A small protein that binds the side of a helical repeat has two chemical jobs to do at once. It must cover exposed nonpolar side chains closely enough to exclude water, and it must accommodate the charged residues that lie among them. The target here, a HEAT repeat protein from Rikenellaceae, offers just such a surface, with tryptophan, methionine and tyrosine alongside lysine, arginine and glutamate.

The target sequence, which may be one domain of the protein: MLNDLSFEEVLCRTCSKVEMQAITEVVCQHPERINEVWALANSSIPNAWRAAWALAHINEKNSQLLIPYLAEIADIVTTTKNLSIKRELLKILILHPLPDEPSGVLLDSCFETVTSNLVPVGLRMYAMSMVAKYCDKYPELIPEFVAVLETILAEPPSVGMKGWASRLVQQLSQNKKLNGNRRKRL

The starting design, a 65-residue minibinder: MSIKEALKIVLEEAKDNISSDDYQKIQDVIDDYDDDSFFSQFNVYMKVYEYLGDEQLKRFFSLLD

The predicted pose of the binder on its target:
Amino acid sequence: MLNDLSFEEVLCRTCSKVEMQAITEVVCQHPERINEVWALANSSIPNAWRAAWALAHINEKNSQLLIPYLAEIADIVTTTKNLSIKRELLKILILHPLPDEPSGVLLDSCFETVTSNLVPVGLRMYAMSMVAKYCDKYPELIPEFVAVLETILAEPPSVGMKGWASRLVQQLSQNKKLNGNRRKRL
Amino acid sequence: MSIKEALKIVLEEAKDNISSDDYQKIQDVIDDYDDDSFFSQFNVYMKVYEYLGDEQLKRFFSLLD
Repeated sequence: MLNDLSFEEVLCRTCSKVEMQAITEVVCQHPERINEVWALANSSIPNAWRAAWALAHINEKNSQLLIPYLAEIADIVTTTKNLSIKRELLKILILHPLPDEPSGVLLDSCFETVTSNLVPVGLRMYAMSMVAKYCDKYPELIPEFVAVLETILAEPPSVGMKGWASRLVQQLSQNKKLNGNRRKRL
Repeated sequence: MSIKEALKIVLEEAKDNISSDDYQKIQDVIDDYDDDSFFSQFNVYMKVYEYLGDEQLKRFFSLLD
């Protein structure tokens, strides 16, 4: 019954919270069906962003299923003009370790997103987390990122951005607490 | 104070302003939180932002200080 669920029909017409949970459960039980969601996210349909949203939900339930797609996800984040797709794919990248040789183009795109007043605050916050992840791997980036964060603190776009930027500056200034003291959980 | 303690406080402050489903989602985040890594902390921050809103995120950060 759930095994026969048409992902395209659900994602293209209506996708309630309940329907998103159903897609997520079907994919977690039948991992090969993630290919259908991936294909829809990369399609030209108007609601392709809903497929990226489903991928982000699937990633929260079982992040291992997204590992084969991470390199392509990073590329799409740097090239997409669809801010909803960018947001949902950044949610995925944030929950995975950086590769051994991370993309510099992705880093540049994230810095641009952090400083842009043309994109939603939530997307800027996700980009801030990605730059922080790069700073954990490449501490020499910290001075540049802190300078950007202090510009944000001078004129914060929201109270949440102020709080997050303040916390990041504090954490980056300490440097040695970025990865915490406990085992990472996914 | 700890992430868990702060999250419990902001959830209870917000409970009359959110759905029972959203309350349970944050309660599940509290129950499952056992890792203070920077990125686990960020996931909590975004859950607070998305479900409880910007003012509760500010309150949450003030409790962590």

All structures here are computed, and the effect of each mutation is inferred from a model's assessment of the interface, with nothing measured.

At the start, the binder's third helix makes most of the contacts. Its F42 lies against target residues I94, M125, Y126, S129 and W164, with binder residues F38, F39, Y45 and M46 covering the surface nearby. The fourth helix rests on the target stretch from V159 to R167. Each variant is compared with the parent sequence, meaning the best design so far.

The first variant, I3Y in helix 1, is expected to be a much stronger binder. The isoleucine has no lasting contact with the target, whereas the longer tyrosine reaches the target's W164 and R167, both good partners for an aromatic ring. The binder also shifts, gaining contacts with target L95, G122 and M125 while giving up two hydrogen bonds and a salt bridge, so the benefit may owe something to the new pose. I3Y joins the parent sequence.

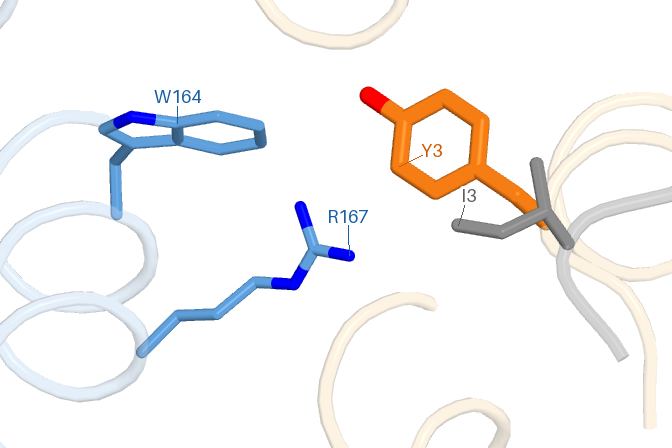
I3Y beside target W164 and R167, with the old side chain in gray, the new one in orange and target residues in blue. Throughout, dashed lines are the polar contacts of just the one model drawn; the text counts only contacts that most of the models share.

F42M/Y45F, in helix 3, is predicted to diminish binding. Methionine keeps three of the phenylalanine's target partners but lets go of I94 and Y126. Removing the hydroxyl at binder position 45 costs a hydrogen bond to the backbone of target G160, and that ring now lies only against W164. Either loss could be responsible.

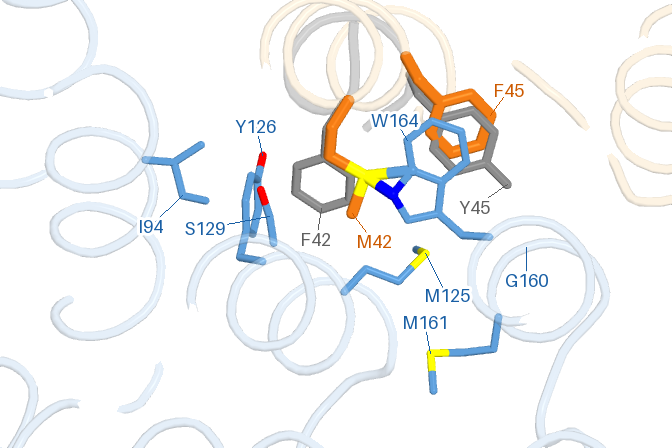
F42M/Y45F with target residues including I94, M125, Y126, G160 and W164.

The calculation strongly disfavors F42L/Y49F, another pair in helix 3. Leucine no longer reaches target I94 or S129, while binder residue 49 only grazes the target before and after. The pose moves, and the binder's N43, D54 and F61 each lose a contact, so the disturbance spreads beyond the mutated sites.

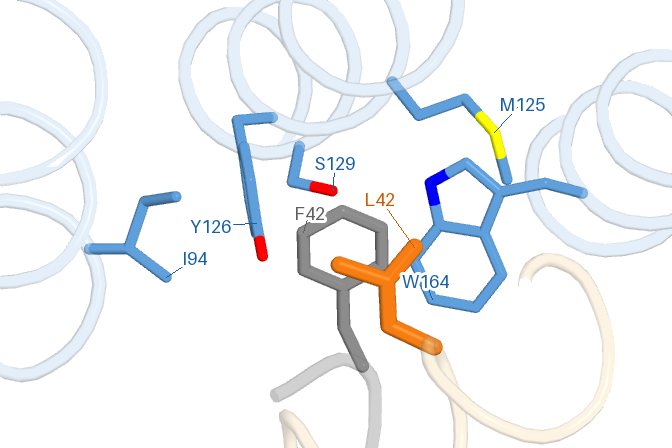
F42L among target I94, M125, Y126, S129 and W164.

With Y3F/F39L, predicted binding is about the same, and the parent sequence is kept. Phenylalanine at position 3 still meets target W164, and although it leaves R167, the binder's F61 picks up that arginine. In helix 3, L39 gives up target A132 but forms a backbone hydrogen bond with target L178. These gains and losses may cancel.

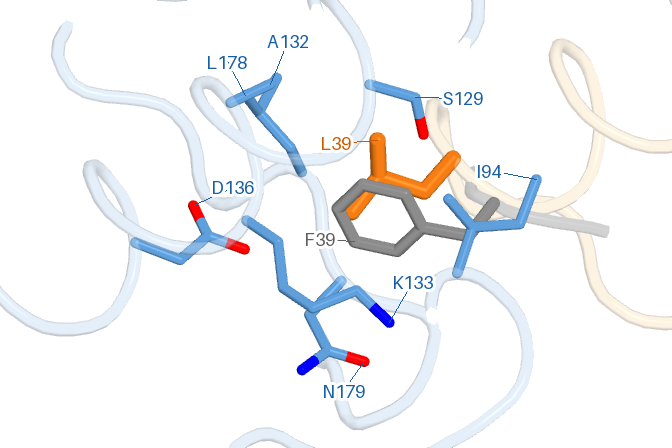
F39L with nearby target residues, including A132, K133 and L178.

Y49F alone makes the design less likely to bind, by the model. The tyrosine merely brushes target G122, and the phenylalanine has no consistent partner, so local contacts explain little. The cost may be indirect, since binder Y3 slips off target R167 and binder Y45 off target M125.

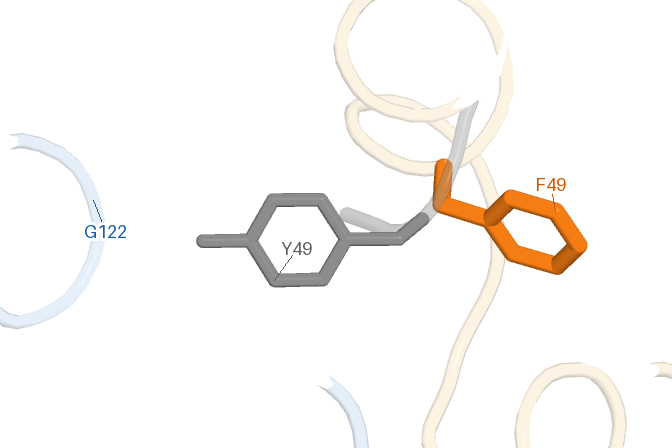
Y49F near target G122.

In helix 4, F61Q is expected to give a weaker binder. The phenylalanine covers target G163 and W164, whereas glutamine only skims G163. Glycine leaves a shallow hollow on a helix, which a flat ring probably fills better than a flexible polar side chain.

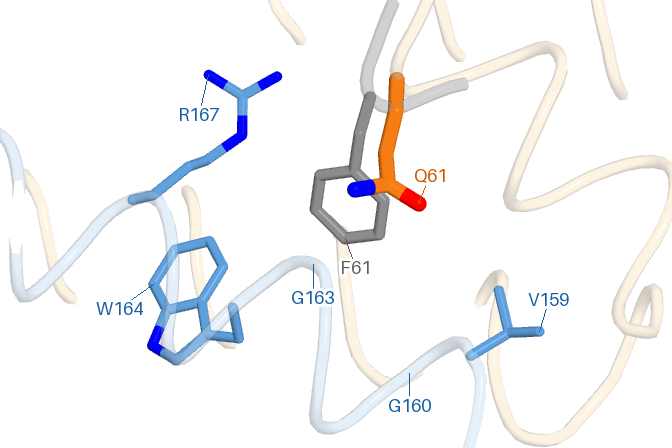
F61Q facing target V159, G160, G163, W164 and R167.

F42T is predicted to diminish binding sharply. Threonine keeps four of the five target partners, losing only M125, and even adds a hydrogen bond to S129. A likely reading is that the small side chain buries far less nonpolar surface, and that a hydrogen bond formed in competition with water does not repay the difference.

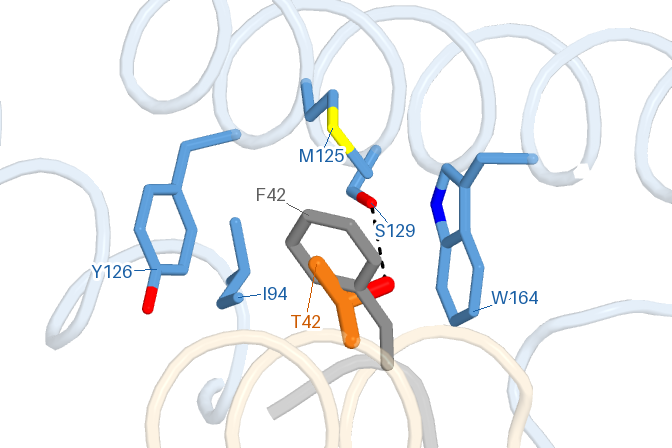
F42T surrounded by target I94, M125, Y126, S129 and W164.

By the model, Y3T/F61Y is far less likely to bind. Threonine at position 3 reaches neither W164 nor R167 on the target, and tyrosine at 61 stays on target G163 but leaves W164. The tryptophan thus loses two aromatic neighbors together, though the cost cannot be divided between the mutations.

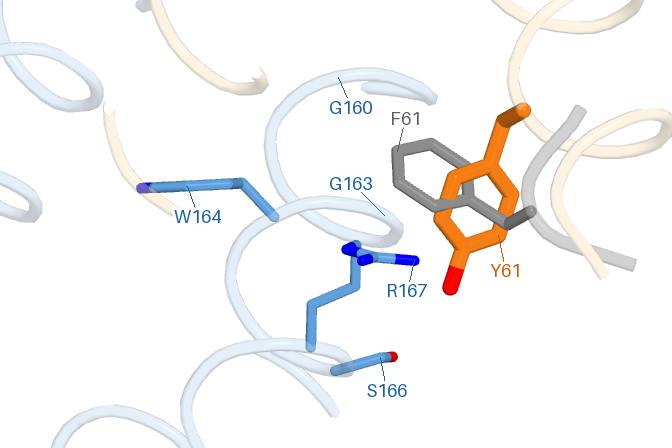
F61Y alongside target G160, G163, W164, S166 and R167.

Y3H/F39L is heavily disfavored by the calculation. Histidine makes only glancing contact with target R167 and none with W164, and helix 3 loses contacts with target I94, L95 and M125. Because Y3F/F39L carries the same leucine and comes out even, the comparison points to position 3. The smaller, more polar ring appears a poor substitute for phenylalanine there.

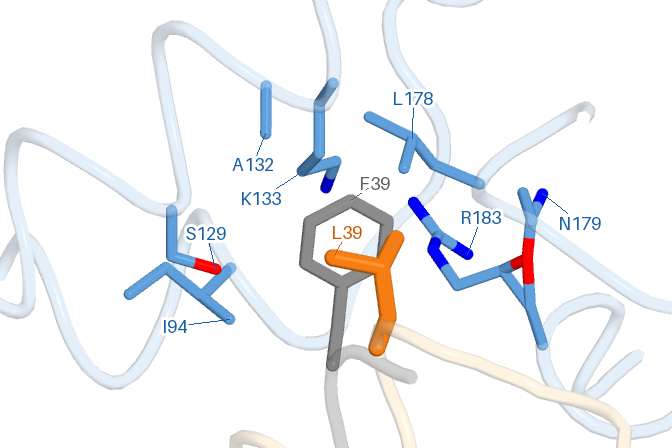
F39L shown with target residues including A132, K133, L178 and N179.

The charge reversal K25E, in helix 2, is expected to make a much weaker binder. The lysine hardly engages target K17, while glutamate forms a salt bridge with it and a hydrogen bond to target H57. Other polar pairs appear too, but binder M46 leaves target G122 and binder F61 leaves target W164. Exposed salt bridges often contribute little, and here they may come at the expense of nonpolar packing.

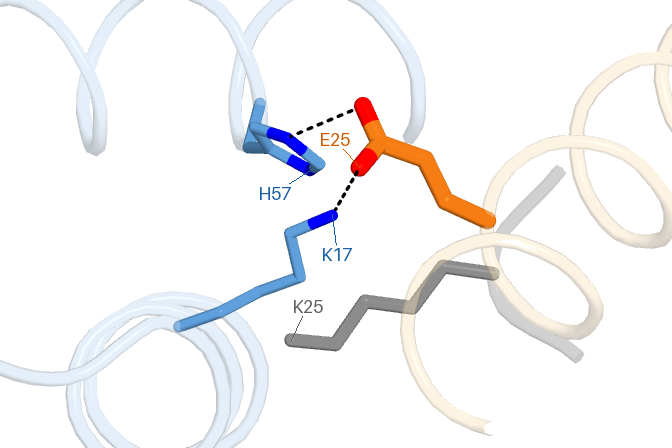
K25E near target K17 and H57, with the old binder laid onto the new pose.

For K47H/D54T, the model predicts a large drop in binding. The helix 3 lysine forms a salt bridge with target E60, which the shorter, mostly neutral histidine scarcely reaches. In helix 4, residue 54 rests on target V159 either way. The lost bridge is the more visible suspect, but neither mutation is tested alone.

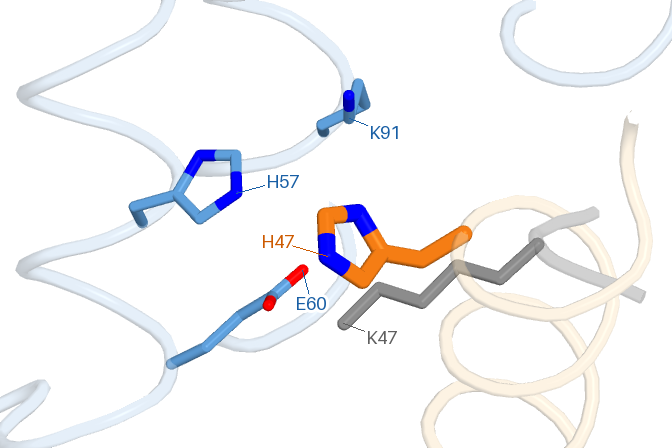
K47H with target H57, E60 and K91.

D21E/Y33A is predicted to boost binding. Neither position 21 in helix 2 nor position 33 in a loop holds a target contact before or after, so direct interactions do not explain the gain. Elsewhere, binder Q41 settles against target W164 and binder F61 against R167, while binder Y45 leaves M125 and Y3 loses both of its target partners. The pair may subtly alter how the helices sit, and both mutations pass into the parent sequence.

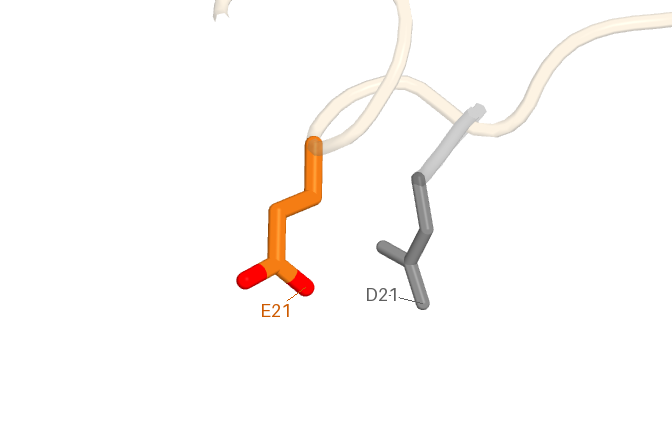
D21E, with no target residue close enough to be drawn.

On this background, F42V leaves predicted binding essentially unchanged and is not adopted. Of the phenylalanine's five target partners, valine keeps only W164, and binder Q41 loses its hydrogen bond to target R167. Neighboring rings may compensate, as binder F39 gains target S129 and binder Y45 gains M125 and G160. Valine is about the size of threonine, so size alone cannot account for F42T. Polarity or the different parent sequence could separate the two.

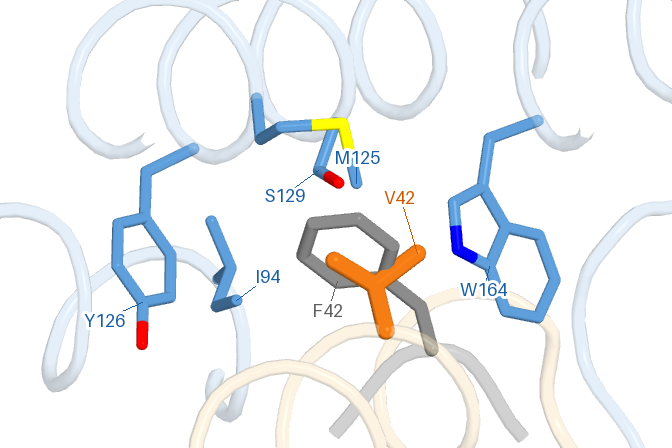
F42V set against target I94, M125, Y126, S129 and W164.

F42L on its own is disfavored by the calculation. Leucine holds on to target S129 and W164 but loses I94, M125 and Y126, and new contacts from binder Y45 and F60 apparently fall short of replacing them. The contacts do not show why it fares worse than valine.

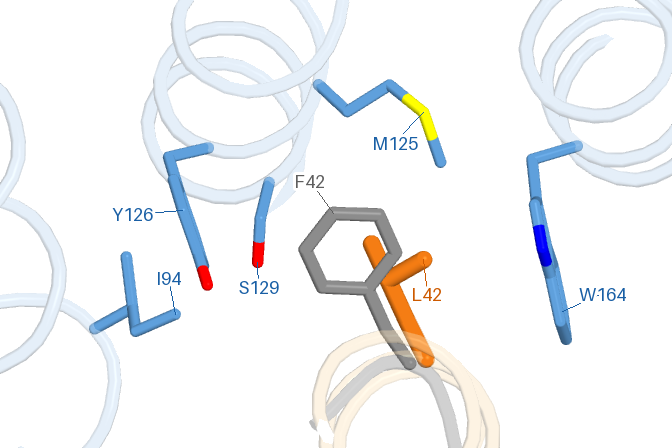
F42L amid target I94, M125, Y126, S129 and W164.

N43V/D54F is much less likely to bind, according to the model. In helix 3, valine preserves the asparagine's contact with target L95 but cannot make its hydrogen bond to target E60. Phenylalanine at 54 stays on target V159 and adds K162, yet binder K58 and F61 both lose V159, perhaps crowded out by the ring. Either change could outweigh the added nonpolar contacts.

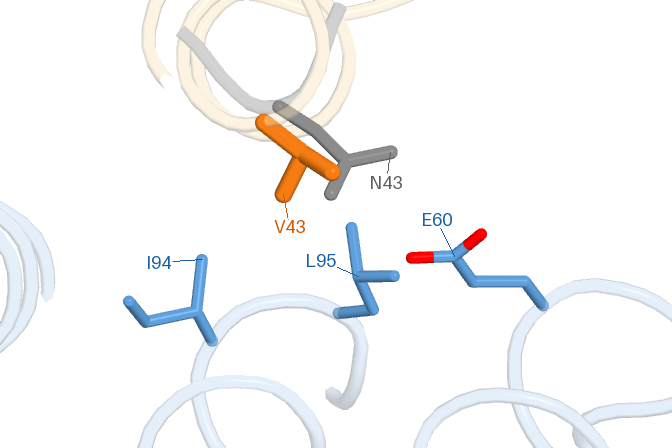
N43V next to target E60, I94 and L95.

The best design overall is I3Y/D21E/Y33A, which has a confidently modelled interface and is expected to be a much stronger binder than the starting design.

Its sequence: MSYKEALKIVLEEAKDNISSEDYQKIQDVIDDADDDSFFSQFNVYMKVYEYLGDEQLKRFFSLLD

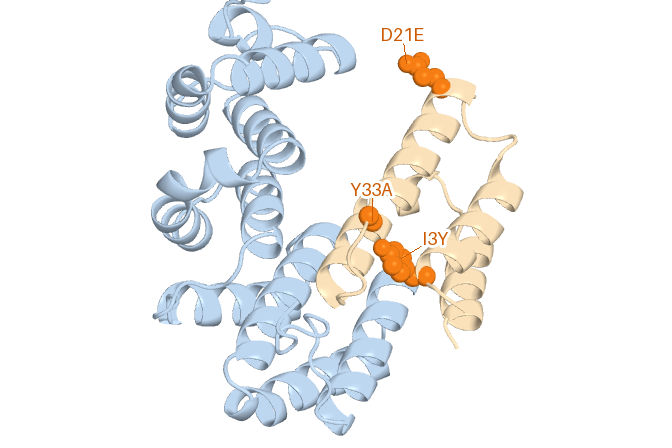
The final complex, with the target in pale blue, the binder in pale orange and the side chains of I3Y/D21E/Y33A as orange spheres.

Against this target, the predictions favor a binder whose third and fourth helices cover the surface around target M125, Y126 and W164. Binder residues F38, F39, F42, Y45, M46 and F61 supply most of that cover. Nothing tried improves on phenylalanine at 42, although valine matches it in the final background, and phenylalanine at 61 suits the hollow at target G163. Position 3 does best with tyrosine or, apparently, phenylalanine, even though its direct contacts are absent from the final model. Position 49 prefers tyrosine to phenylalanine.

Around this core, the favored design keeps a few polar partnerships: binder N43 and K47 with target E60, binder Q41 with target R167, and binder D22 with target K17. The predictions argue against putting smaller polar side chains at positions 3, 42 or 61, against leucine at 42, and against gaining salt bridges at the rim while packing loosens in the center. Both double mutants that disturb the contacts with target E60 also fare badly in the model. Positions away from the interface deserve attention too, since a pair of changes there improves predicted binding without touching the target.